The target is dihydroneopterin aldolase from Verrucomicrobium.

Target sequence: MIMIHPDQIQIVGLDLPVRIGVPEEERENWQVLSADITMEMARGFDTMTDELSCTLDYSVAANQARDLAAGRPRLLLETLAAELVAYFLEDDRVDCVEVTLRKRILPGTNHVAVKMRRSKRVA

Starting nanobody, numbered sequentially rather than by an antibody scheme: QVQLQESGGGLVQAGGSLRLSCAASGTTSGIFVMGWYRQAPGKEREFVATITKSGNIDYADSVKGRFTISRDNAKNTVYLQMNSLKPEDTAVYYCAVLANLGRFAFYWGQGTQVTVSS

Predicted structure:
Amino acid sequence: MIMIHPDQIQIVGLDLPVRIGVPEEERENWQVLSADITMEMARGFDTMTDELSCTLDYSVAANQARDLAAGRPRLLLETLAAELVAYFLEDDRVDCVEVTLRKRILPGTNHVAVKMRRSKRVA
Amino acid sequence: QVQLQESGGGLVQAGGSLRLSCAASGTTSGIFVMGWYRQAPGKEREFVATITKSGNIDYADSVKGRFTISRDNAKNTVYLQMNSLKPEDTAVYYCAVLANLGRFAFYWGQGTQVTVSS
């Protein structure tokens, strides 16, 4: 049997308080990004029992993302995305992480965004 | 709704100390960041210090080593201990919180005046 598409846990539209930006004054103020975090699970959902201990707790994951993002100022969205991806990839239950970060900064757009995806099996 | 009440401002001589307090009330379980900002006459509001729910602290460079932020989570109160005050610290000091009451939003106090005389 060939597994064609891994099962995913997604946190979509997560409000993510940050201090971020190249200008110093931008980093001195709190902003709220919108984040999507997609985690491809090492274990298929159909192999789990109906118990929280059998899966990744996405409430906990959302809080962890918020704590990491708020933990220090950063210049680049790319830096925060890389740190979030690396953080969630350390979980043995997670084989691949994709993070999208959206920031409202340019007139005439809803946002600018960065997206990063990394897999354990590729490295 | 989150309501913020600042206290502790006043007039002090250069080199002196003041302690500001800000009590949050209302729907306080969503408070994630508490902090202090200030606005001097004719200037834009500027960051002074923030503290997150988990205890991560940051200060503006101009106040590092002189000001200390702390919070009492049980009282939903944030404090700013201001030592070695200088005339350039003269400003209205605003309490601010970033709170999630469905979505994250900023809530601001009405401000308390700090005046440092030379």
């Amino acid at each position: 049997m060939i597994m064609i598409h891994p099962d995913q846990i997604q946190i979509v539209g997560l409000d993510l308080p940050v201090r971020i930006g190249v200008p110093e004054e931008e980093r001195e103020n709190w902003q709220v990004l919108s984040a999507d975090i997609t985690m491809e699970m090492a274990r298929g959902f159909d192999t789990m029992t109906d118990e929280l201990s059998c899966t990744l707790d996405y409430s906990v994951a959302a809080n962890q993302a918020r704590d990491l993002a708020a933990g220090r100022p950063r210049l680049l969205l790319e830096t925060l995305a890389a740190e979030l991806v690396a953080y969630f990839l350390e979980d043995d239950r997670v084989d691949c992480v994709e993070v999208t970060l959206r920031k409202r900064i340019l007139p005439g757009t809803n946002h600018v965004a960065v997206k990063m995806r990394r897999s354990k099996r590729v490295a | 709704q989150v309501q913020l009440q600042e206290s502790g401002g006043g007039l002090v001589q250069a080199g002196g100390s003041l302690r500001l307090s800000c009590a949050a009330s209302g729907t306080t379980s969503g408070i994630f960041v508490m902090g202090w900002y200030r606005q001097a006459p004719g200037k834009e509001r500027e960051f002074v210090a923030t503290i997150t729910k988990s205890g991560n602290i940051d200060y503006a460079d101009s106040v590092k080593g002189r000001f200390t932020i702390s919070r009492d989570n049980a009282k939903n109160t944030v404090y700013l201990q201001m030592n070695s005050l200088k005339p350039e610290d003269t400003a209205v000091y605003y309490c601010a919180v970033l709170a999630n009451l469905g979505r994250f939003a900023f809530y601001w106090g009405q401000g308390t005046q700090v005046t440092v005389s030379s």

All structures and binding effects described here are computed, not measured.

The first mutant makes two substitutions in the nanobody's CDR2, Thr50 to Leu and Asn56 to Glu. Thr50 rests against the target's Trp30, while Asn56 lies against the target's Gly71 and hydrogen-bonds to its backbone. Carrying both, the nanobody is probably a much weaker binder than the starting design, which remains the incumbent, the best design so far. No reliable pose emerges. Leucine may crowd the tryptophan, or glutamate may be repelled by the target's nearby Asp67, but the two effects cannot be separated.

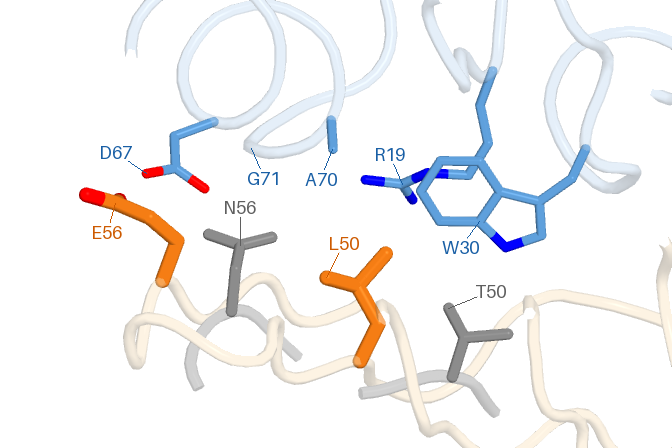
Thr50 to Leu and Asn56 to Glu near the target's Trp30, Asp67 and Gly71, with old side chains in gray, new ones in orange and target residues in blue. In every panel, a dashed line is a polar contact in that particular model; the text follows the consensus of the predictions, so the two can differ.

Next comes Leu98 to Tyr, in CDR3, where the leucine packs against the target's Pro17 and Trp30. For binding to the target, the substitution is predicted to be harmful, and it is dropped. The mutant cannot be placed with confidence. A long, rigid ring with a polar tip may be a poor fit for a nonpolar spot that accommodates leucine.

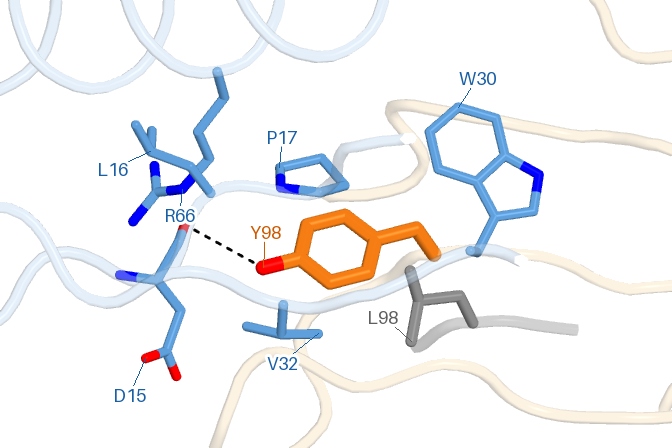
Leu98 to Tyr, with the target's Asp15, Pro17, Trp30 and Val32.

Leu98 to Phe puts a ring without the hydroxyl in place of the same leucine, beside the target's Pro17 and Trp30. The computed effect on binding is unfavorable, so leucine stays. Phe98 touches the target's Asp15, Pro17 and Val32 but leaves Trp30. The binder's Tyr37 gains packing and a hydrogen bond with Trp30, and its Thr52 reaches Ala70. However, the binder's Phe32 loses Pro17 and Ala70, and its Phe47 loses Glu28. With both aromatics faring worse, ring bulk is a likelier problem than the hydroxyl alone.

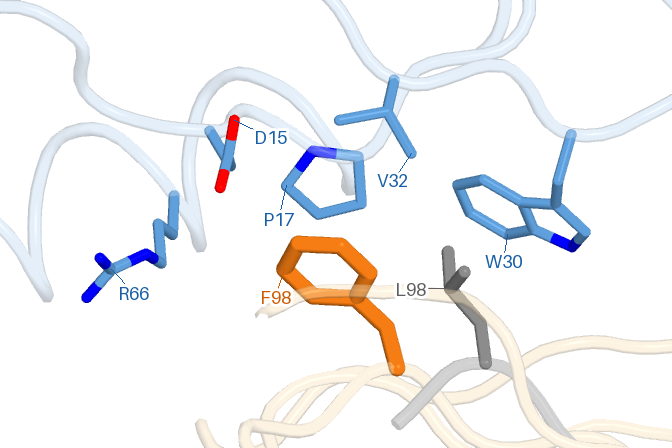
Leu98 to Phe, with the target's Asp15, Pro17, Trp30 and Val32.

Phe104 to Tyr alters a CDR3 residue that packs against the target's Asp15, Pro17, Val32 and Arg66 and makes a backbone hydrogen bond to Asp15. Swapping in tyrosine is expected to leave a weaker binder, and the incumbent stands. Tyr104 still touches Asp15, Pro17 and Val32, and it now hydrogen-bonds to Arg66 instead of packing against it. The backbone bond to Asp15 disappears, as does the salt bridge from the binder's Arg103 to that aspartate. Accommodating the hydroxyl seems to cost more than its new bond returns.

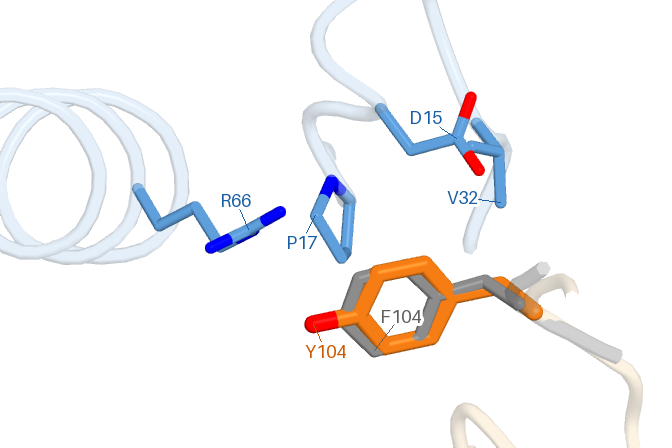
Phe104 to Tyr, with the target's Asp15, Pro17, Val32 and Arg66.

Also in CDR3, Asn100 to Arg replaces a residue that only grazes the target's Arg66. With this substitution included, the binder is predicted to underperform the incumbent, so Asn100 is retained. The new arginine sits close to Arg66, and repulsion between the two positive charges is the likely cause.

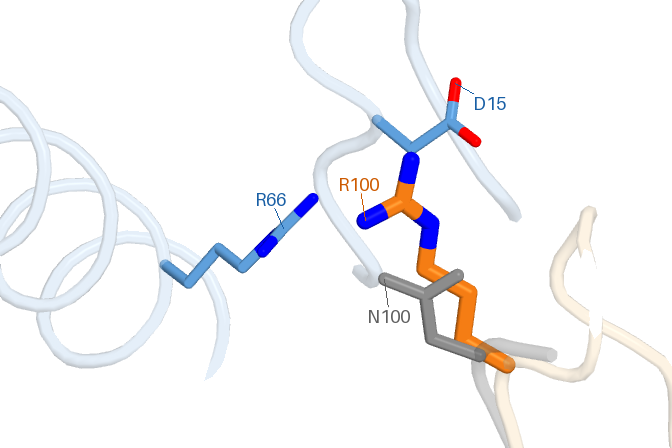
Asn100 to Arg, with the target's Asp15 and Arg66.

The next mutant combines Asn56 to Arg with Leu98 to Ile. The asparagine contacts the target's Gly71 and bonds to its backbone, and the leucine lies against Pro17 and Trp30. Against the incumbent, predicted binding is better, and this mutant takes its place. Arg56 packs against the target's Asp67 and Gly71 and forms a salt bridge with Asp67, while Ile98 keeps both of leucine's partners.

The surrounding contacts also adjust. The binder's Phe32 now touches Asp67, its Thr52 hydrogen-bonds to that residue, and its Phe47 trades packing on Glu28 for a backbone hydrogen bond. The binder's Thr50 and Asp58 stop packing against Trp30 and Arg19, respectively. The new charge pair is an attractive explanation, and would fit the poor showing of the Glu56 mutant, but neither substitution is tested alone.

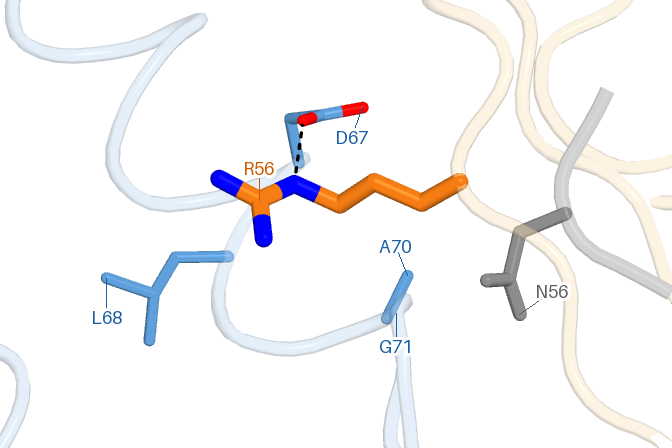
Asn56 to Arg, with the target's Asp67, Leu68, Ala70 and Gly71.

Ser54 to Gly removes a CDR2 side chain at a position that hydrogen-bonds to the target's Asp67. Carrying glycine, the nanobody is probably a stronger binder, and it becomes the incumbent. Gly54 bonds to Asp67 through its backbone. Glycine allows backbone angles that other residues find difficult, which may help the loop settle around the aspartate.

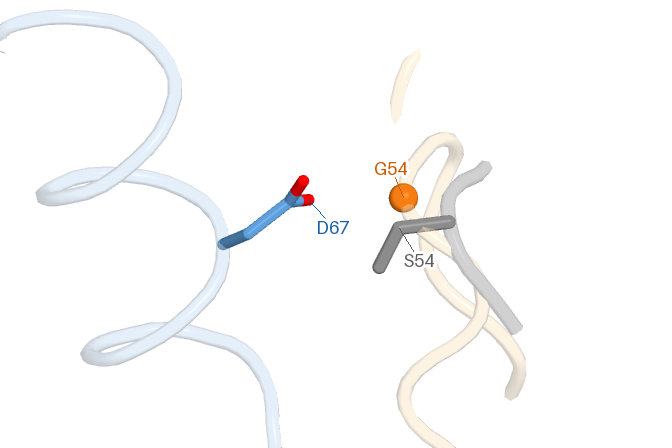
Ser54 to Gly, with the target's Asp67.

In CDR1, Phe32 to Thr replaces a ring that spans the target's Pro17, Arg66, Asp67 and Ala70. For binding, the substitution is computed to be very harmful, and it is discarded. The mutant has no dependable pose. Threonine is short and partly polar, so it probably cannot bridge the gap between the proline and the helix bearing the other three residues.

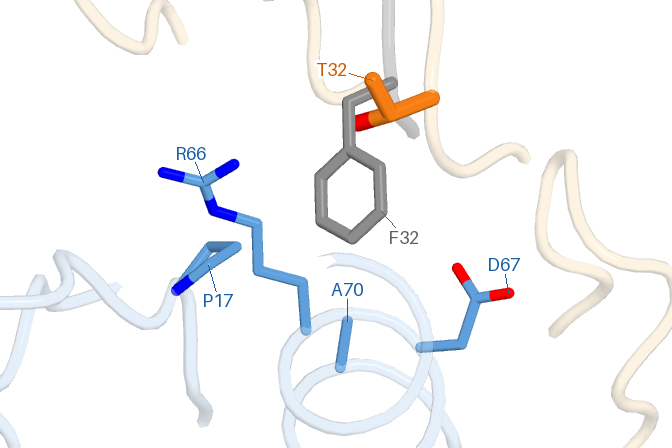
Phe32 to Thr, with the target's Pro17, Arg66, Asp67 and Ala70.

Asp58 to Val changes a CDR2 residue that forms a salt bridge with the target's Arg19 and packs against Arg72. The predicted effect is strongly unfavorable, and aspartate stays. Val58 touches only the target's Pro73, and the binder's Tyr37 loses a hydrogen bond to the backbone of Glu28. A small nonpolar contact appears to be a poor exchange for a negative charge beside two arginines.

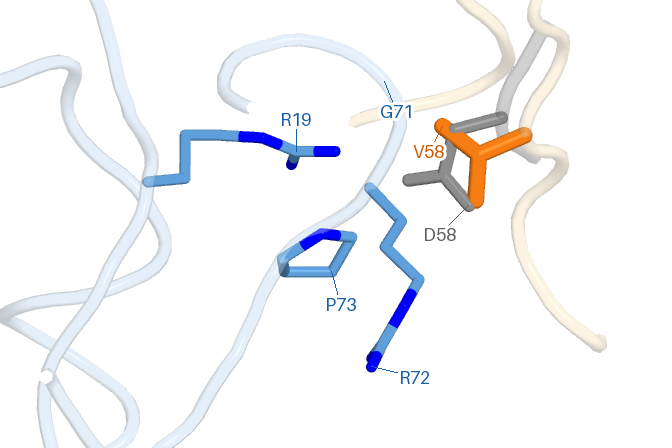
Asp58 to Val, with the target's Arg19, Arg72 and Pro73.

Phe32 to Leu returns to the CDR1 ring that covers the target's Pro17, Arg66, Asp67 and Ala70. Swapping in leucine is expected to give a stronger binder, and the substitution is carried forward. Leu32 keeps only Pro17 and Arg66, and the binder's Tyr37 and Phe47 lose their hydrogen bonds with the target's Glu28. These losses do not explain the gain. Possibly leucine retains enough nonpolar reach while fitting more easily than a rigid ring.

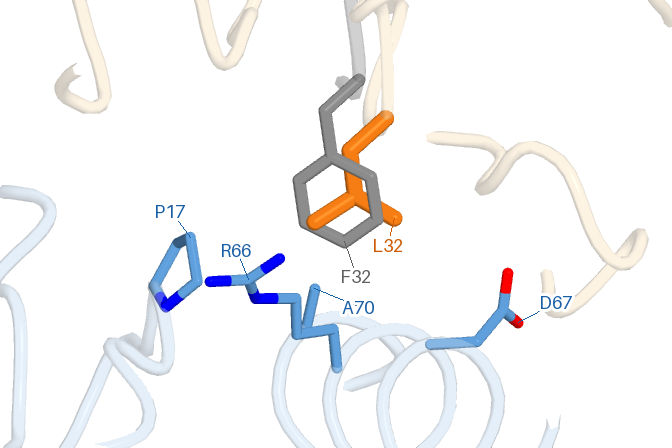
Phe32 to Leu, with the target's Pro17, Arg66, Asp67 and Ala70.

Leu32 to Val shortens the binder side chain that now rests on the target's Pro17 and Arg66. With valine included, the binder is predicted to fall far behind the incumbent, so leucine remains. The valine only brushes Pro17 and no longer reaches Arg66, although the binder's Phe104 gains contact with the target's own Val32. Valine and threonine are both short and branched next to the backbone. Their shared result suggests that this position needs length as well as nonpolar character.

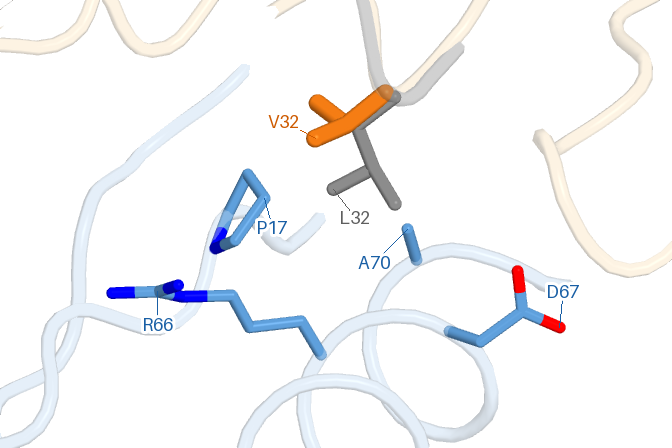
Leu32 to Val, with the target's Pro17, Arg66, Asp67 and Ala70.

Ile57 to Val trims a CDR2 residue that makes only glancing contact with the target's Gly71. Predicted binding is about equivalent to that of the incumbent, which is kept. Valine is just as marginal a contact, so the missing methyl group probably contributes little to the interface.

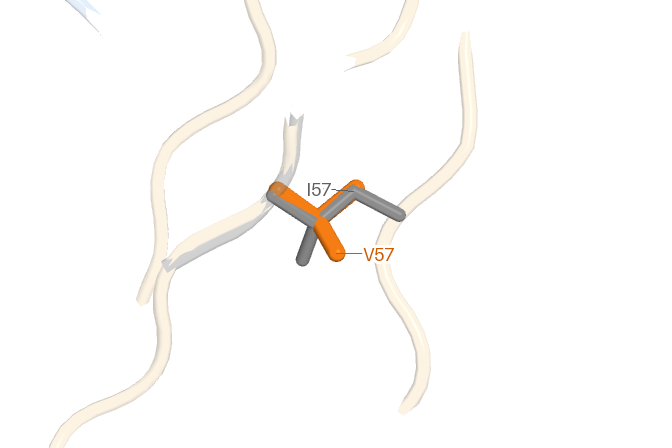
Ile57 to Val, with no target residue close enough to be drawn.

Asp58 to Leu and Phe104 to Leu arrive together. The binder's aspartate pairs with the target's Arg19 and touches Arg72, and its phenylalanine packs against Asp15, Pro17 and Arg66. Carrying both leucines, the nanobody is probably a far weaker binder, and neither is adopted. No convincing pose is found. Losing the charge at 58 could be enough, given the valine result, so this mutant says little about leucine at 104.

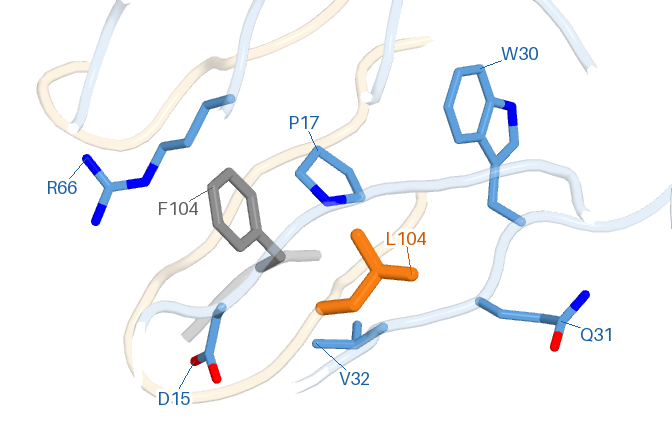
Phe104 to Leu, with the target's Asp15, Pro17, Val32 and Arg66.

Phe106 to Ala removes a CDR3 ring that lies against the target's Trp30. For binding, the substitution is predicted to be essentially inconsequential, and the incumbent is unchanged. Ala106 has no stable contact with the target, while the binder's Leu32 picks up Ala70. Either the ring contributes little or the new contact offsets its loss.

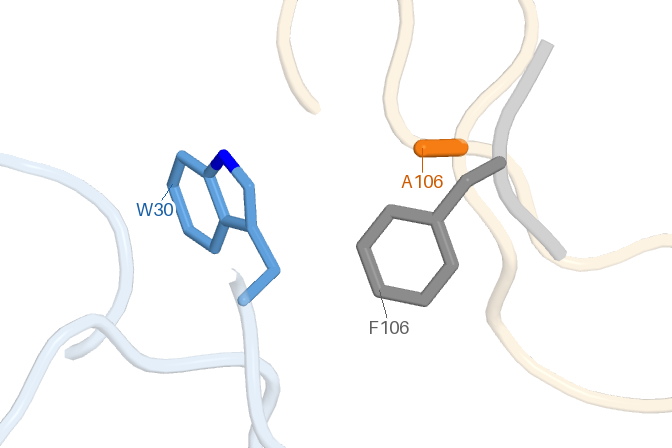
Phe106 to Ala, with the target's Trp30.

The following mutant pairs Gly54 to Arg with Ile98 to Met. The binder's glycine bonds through its backbone to the target's Asp67, and its isoleucine packs against Pro17 and Trp30. The computed effect is strongly unfavorable, and both are dropped. The complex has no well-defined pose. Arginine may disturb a loop shape that glycine permits, or flexible methionine may fill its site less well, and the pair does not show which.

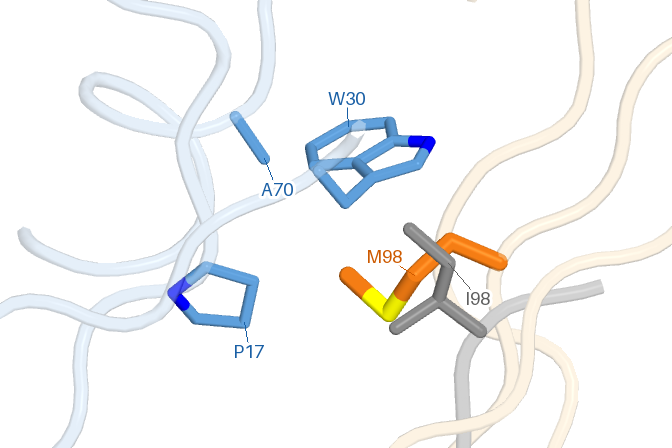
Ile98 to Met, with the target's Pro17, Trp30 and Ala70.

Asp58 to Asn keeps the size of the binder residue that pairs with the target's Arg19 and touches Arg72, but removes its charge. Swapping in asparagine is expected to leave a much weaker binder, so Asp58 stays. The pose shifts, and Asn58 holds no lasting contact with the target. Because so close a mimic fares badly, as valine does, the negative charge itself is probably what matters.

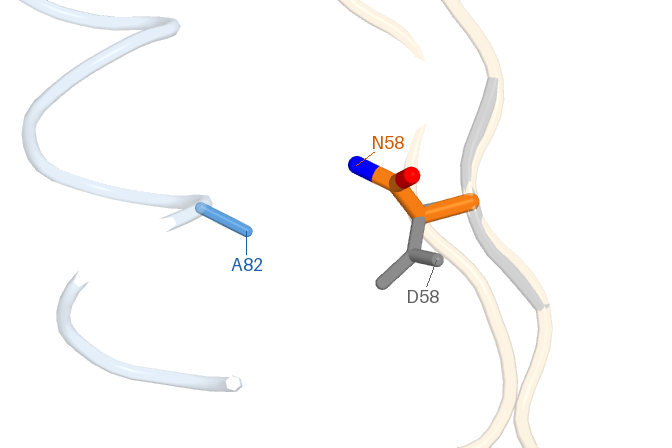
Asp58 to Asn, with the incumbent superimposed on the mutant's pose and the target's Ala82 drawn.

Phe106 to Leu puts a medium-sized aliphatic side chain in place of the CDR3 ring on the target's Trp30. With leucine included, the binder is predicted to outbind the incumbent, and it takes over. Leu106 only skims Trp30, and the binder's Leu32 gains Ala70. The alanine mutant gains that same contact without improving, so the contacts do not account for the difference. Leucine may offer useful nonpolar bulk with less crowding than a ring.

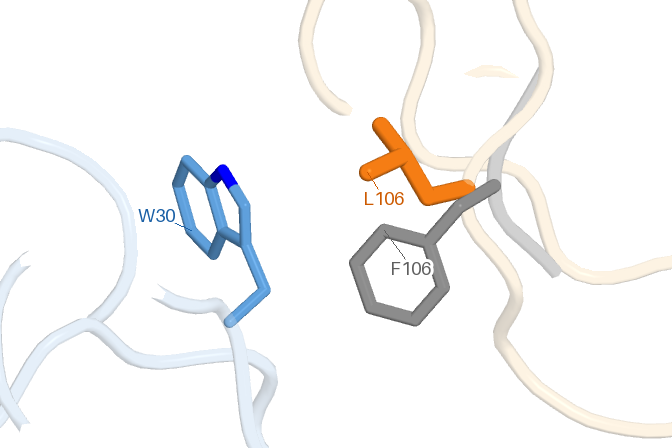
Phe106 to Leu, with the target's Trp30.

Gly54 to His is combined with Phe104 to Trp. The binder's glycine makes its backbone bond to the target's Asp67, and its phenylalanine packs against Asp15, Pro17 and Arg66. Against the incumbent, predicted binding is far worse, and the pair is rejected. Yet His54 keeps the backbone bond and adds packing and another hydrogen bond with Asp67. The binder's Lys53 also bonds to Asp67 through its backbone, and Trp104 keeps phenylalanine's partners. The contacts leave the drop unexplained, though either larger side chain could introduce strain.

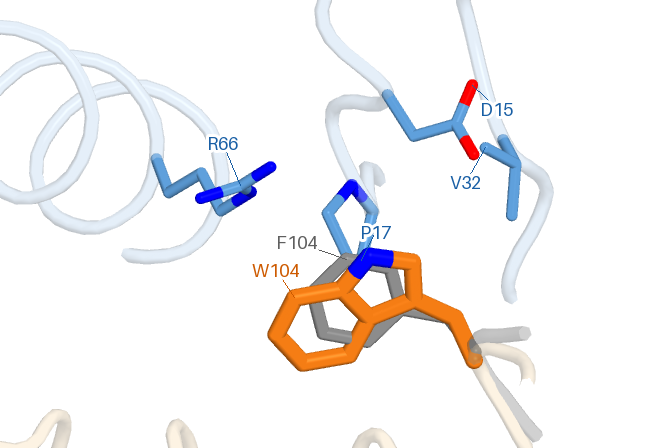
Phe104 to Trp, with the target's Asp15, Pro17, Val32 and Arg66.

The best design overall carries Phe32 to Leu, Ser54 to Gly, Asn56 to Arg, Leu98 to Ile and Phe106 to Leu. It is predicted to bind far better than the starting nanobody, with a confidently modelled interface.

Final sequence: QVQLQESGGGLVQAGGSLRLSCAASGTTSGILVMGWYRQAPGKEREFVATITKGGRIDYADSVKGRFTISRDNAKNTVYLQMNSLKPEDTAVYYCAVIANLGRFALYWGQGTQVTVSS

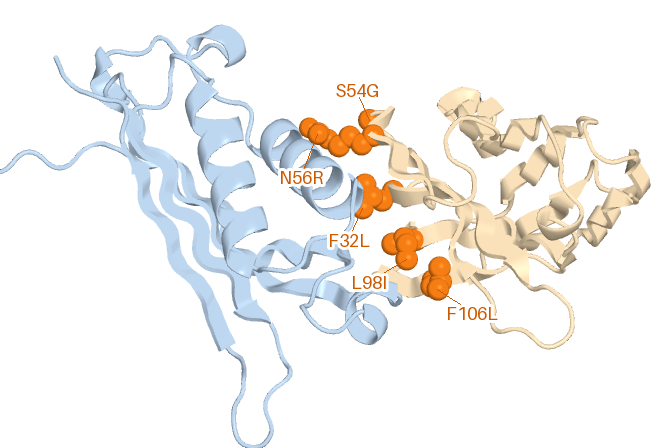
The final complex, with the target in pale blue, the binder in pale orange and side chains that differ from the start as orange spheres.

The predictions favor a binder that covers the target's Pro17 and Trp30 with nonpolar side chains of well-matched size. Leucine at binder position 32 reaches Pro17, Arg66 and Ala70. Isoleucine at 98, adopted alongside Arg56, touches Pro17 and Trp30, and phenylalanine at 104 lies across Asp15, Pro17 and Arg66. The binder's Val33 packs against Trp30, and its Tyr37 hydrogen-bonds to it. At the edge, leucine is preferred at 106, while 57 tolerates either isoleucine or valine.

Around this patch, the predictions favor complementary charges and hydrogen bonds. Binder position 58 needs the negative charge of aspartate opposite the target's Arg19. The target's Asp67 is met by the binder's Thr52, the backbone of Gly54 and the positive charge of Arg56.

The changes to avoid, on these predictions, are short branched residues at 32, aromatic rings at 98, a neutral residue at 58, tyrosine at 104 and a positive charge at 100 beside the target's Arg66. Large residues at 54 are suspect too, though they appear only in double mutants. Added contacts alone are a poor guide on this surface, where fit and charge seem to matter more.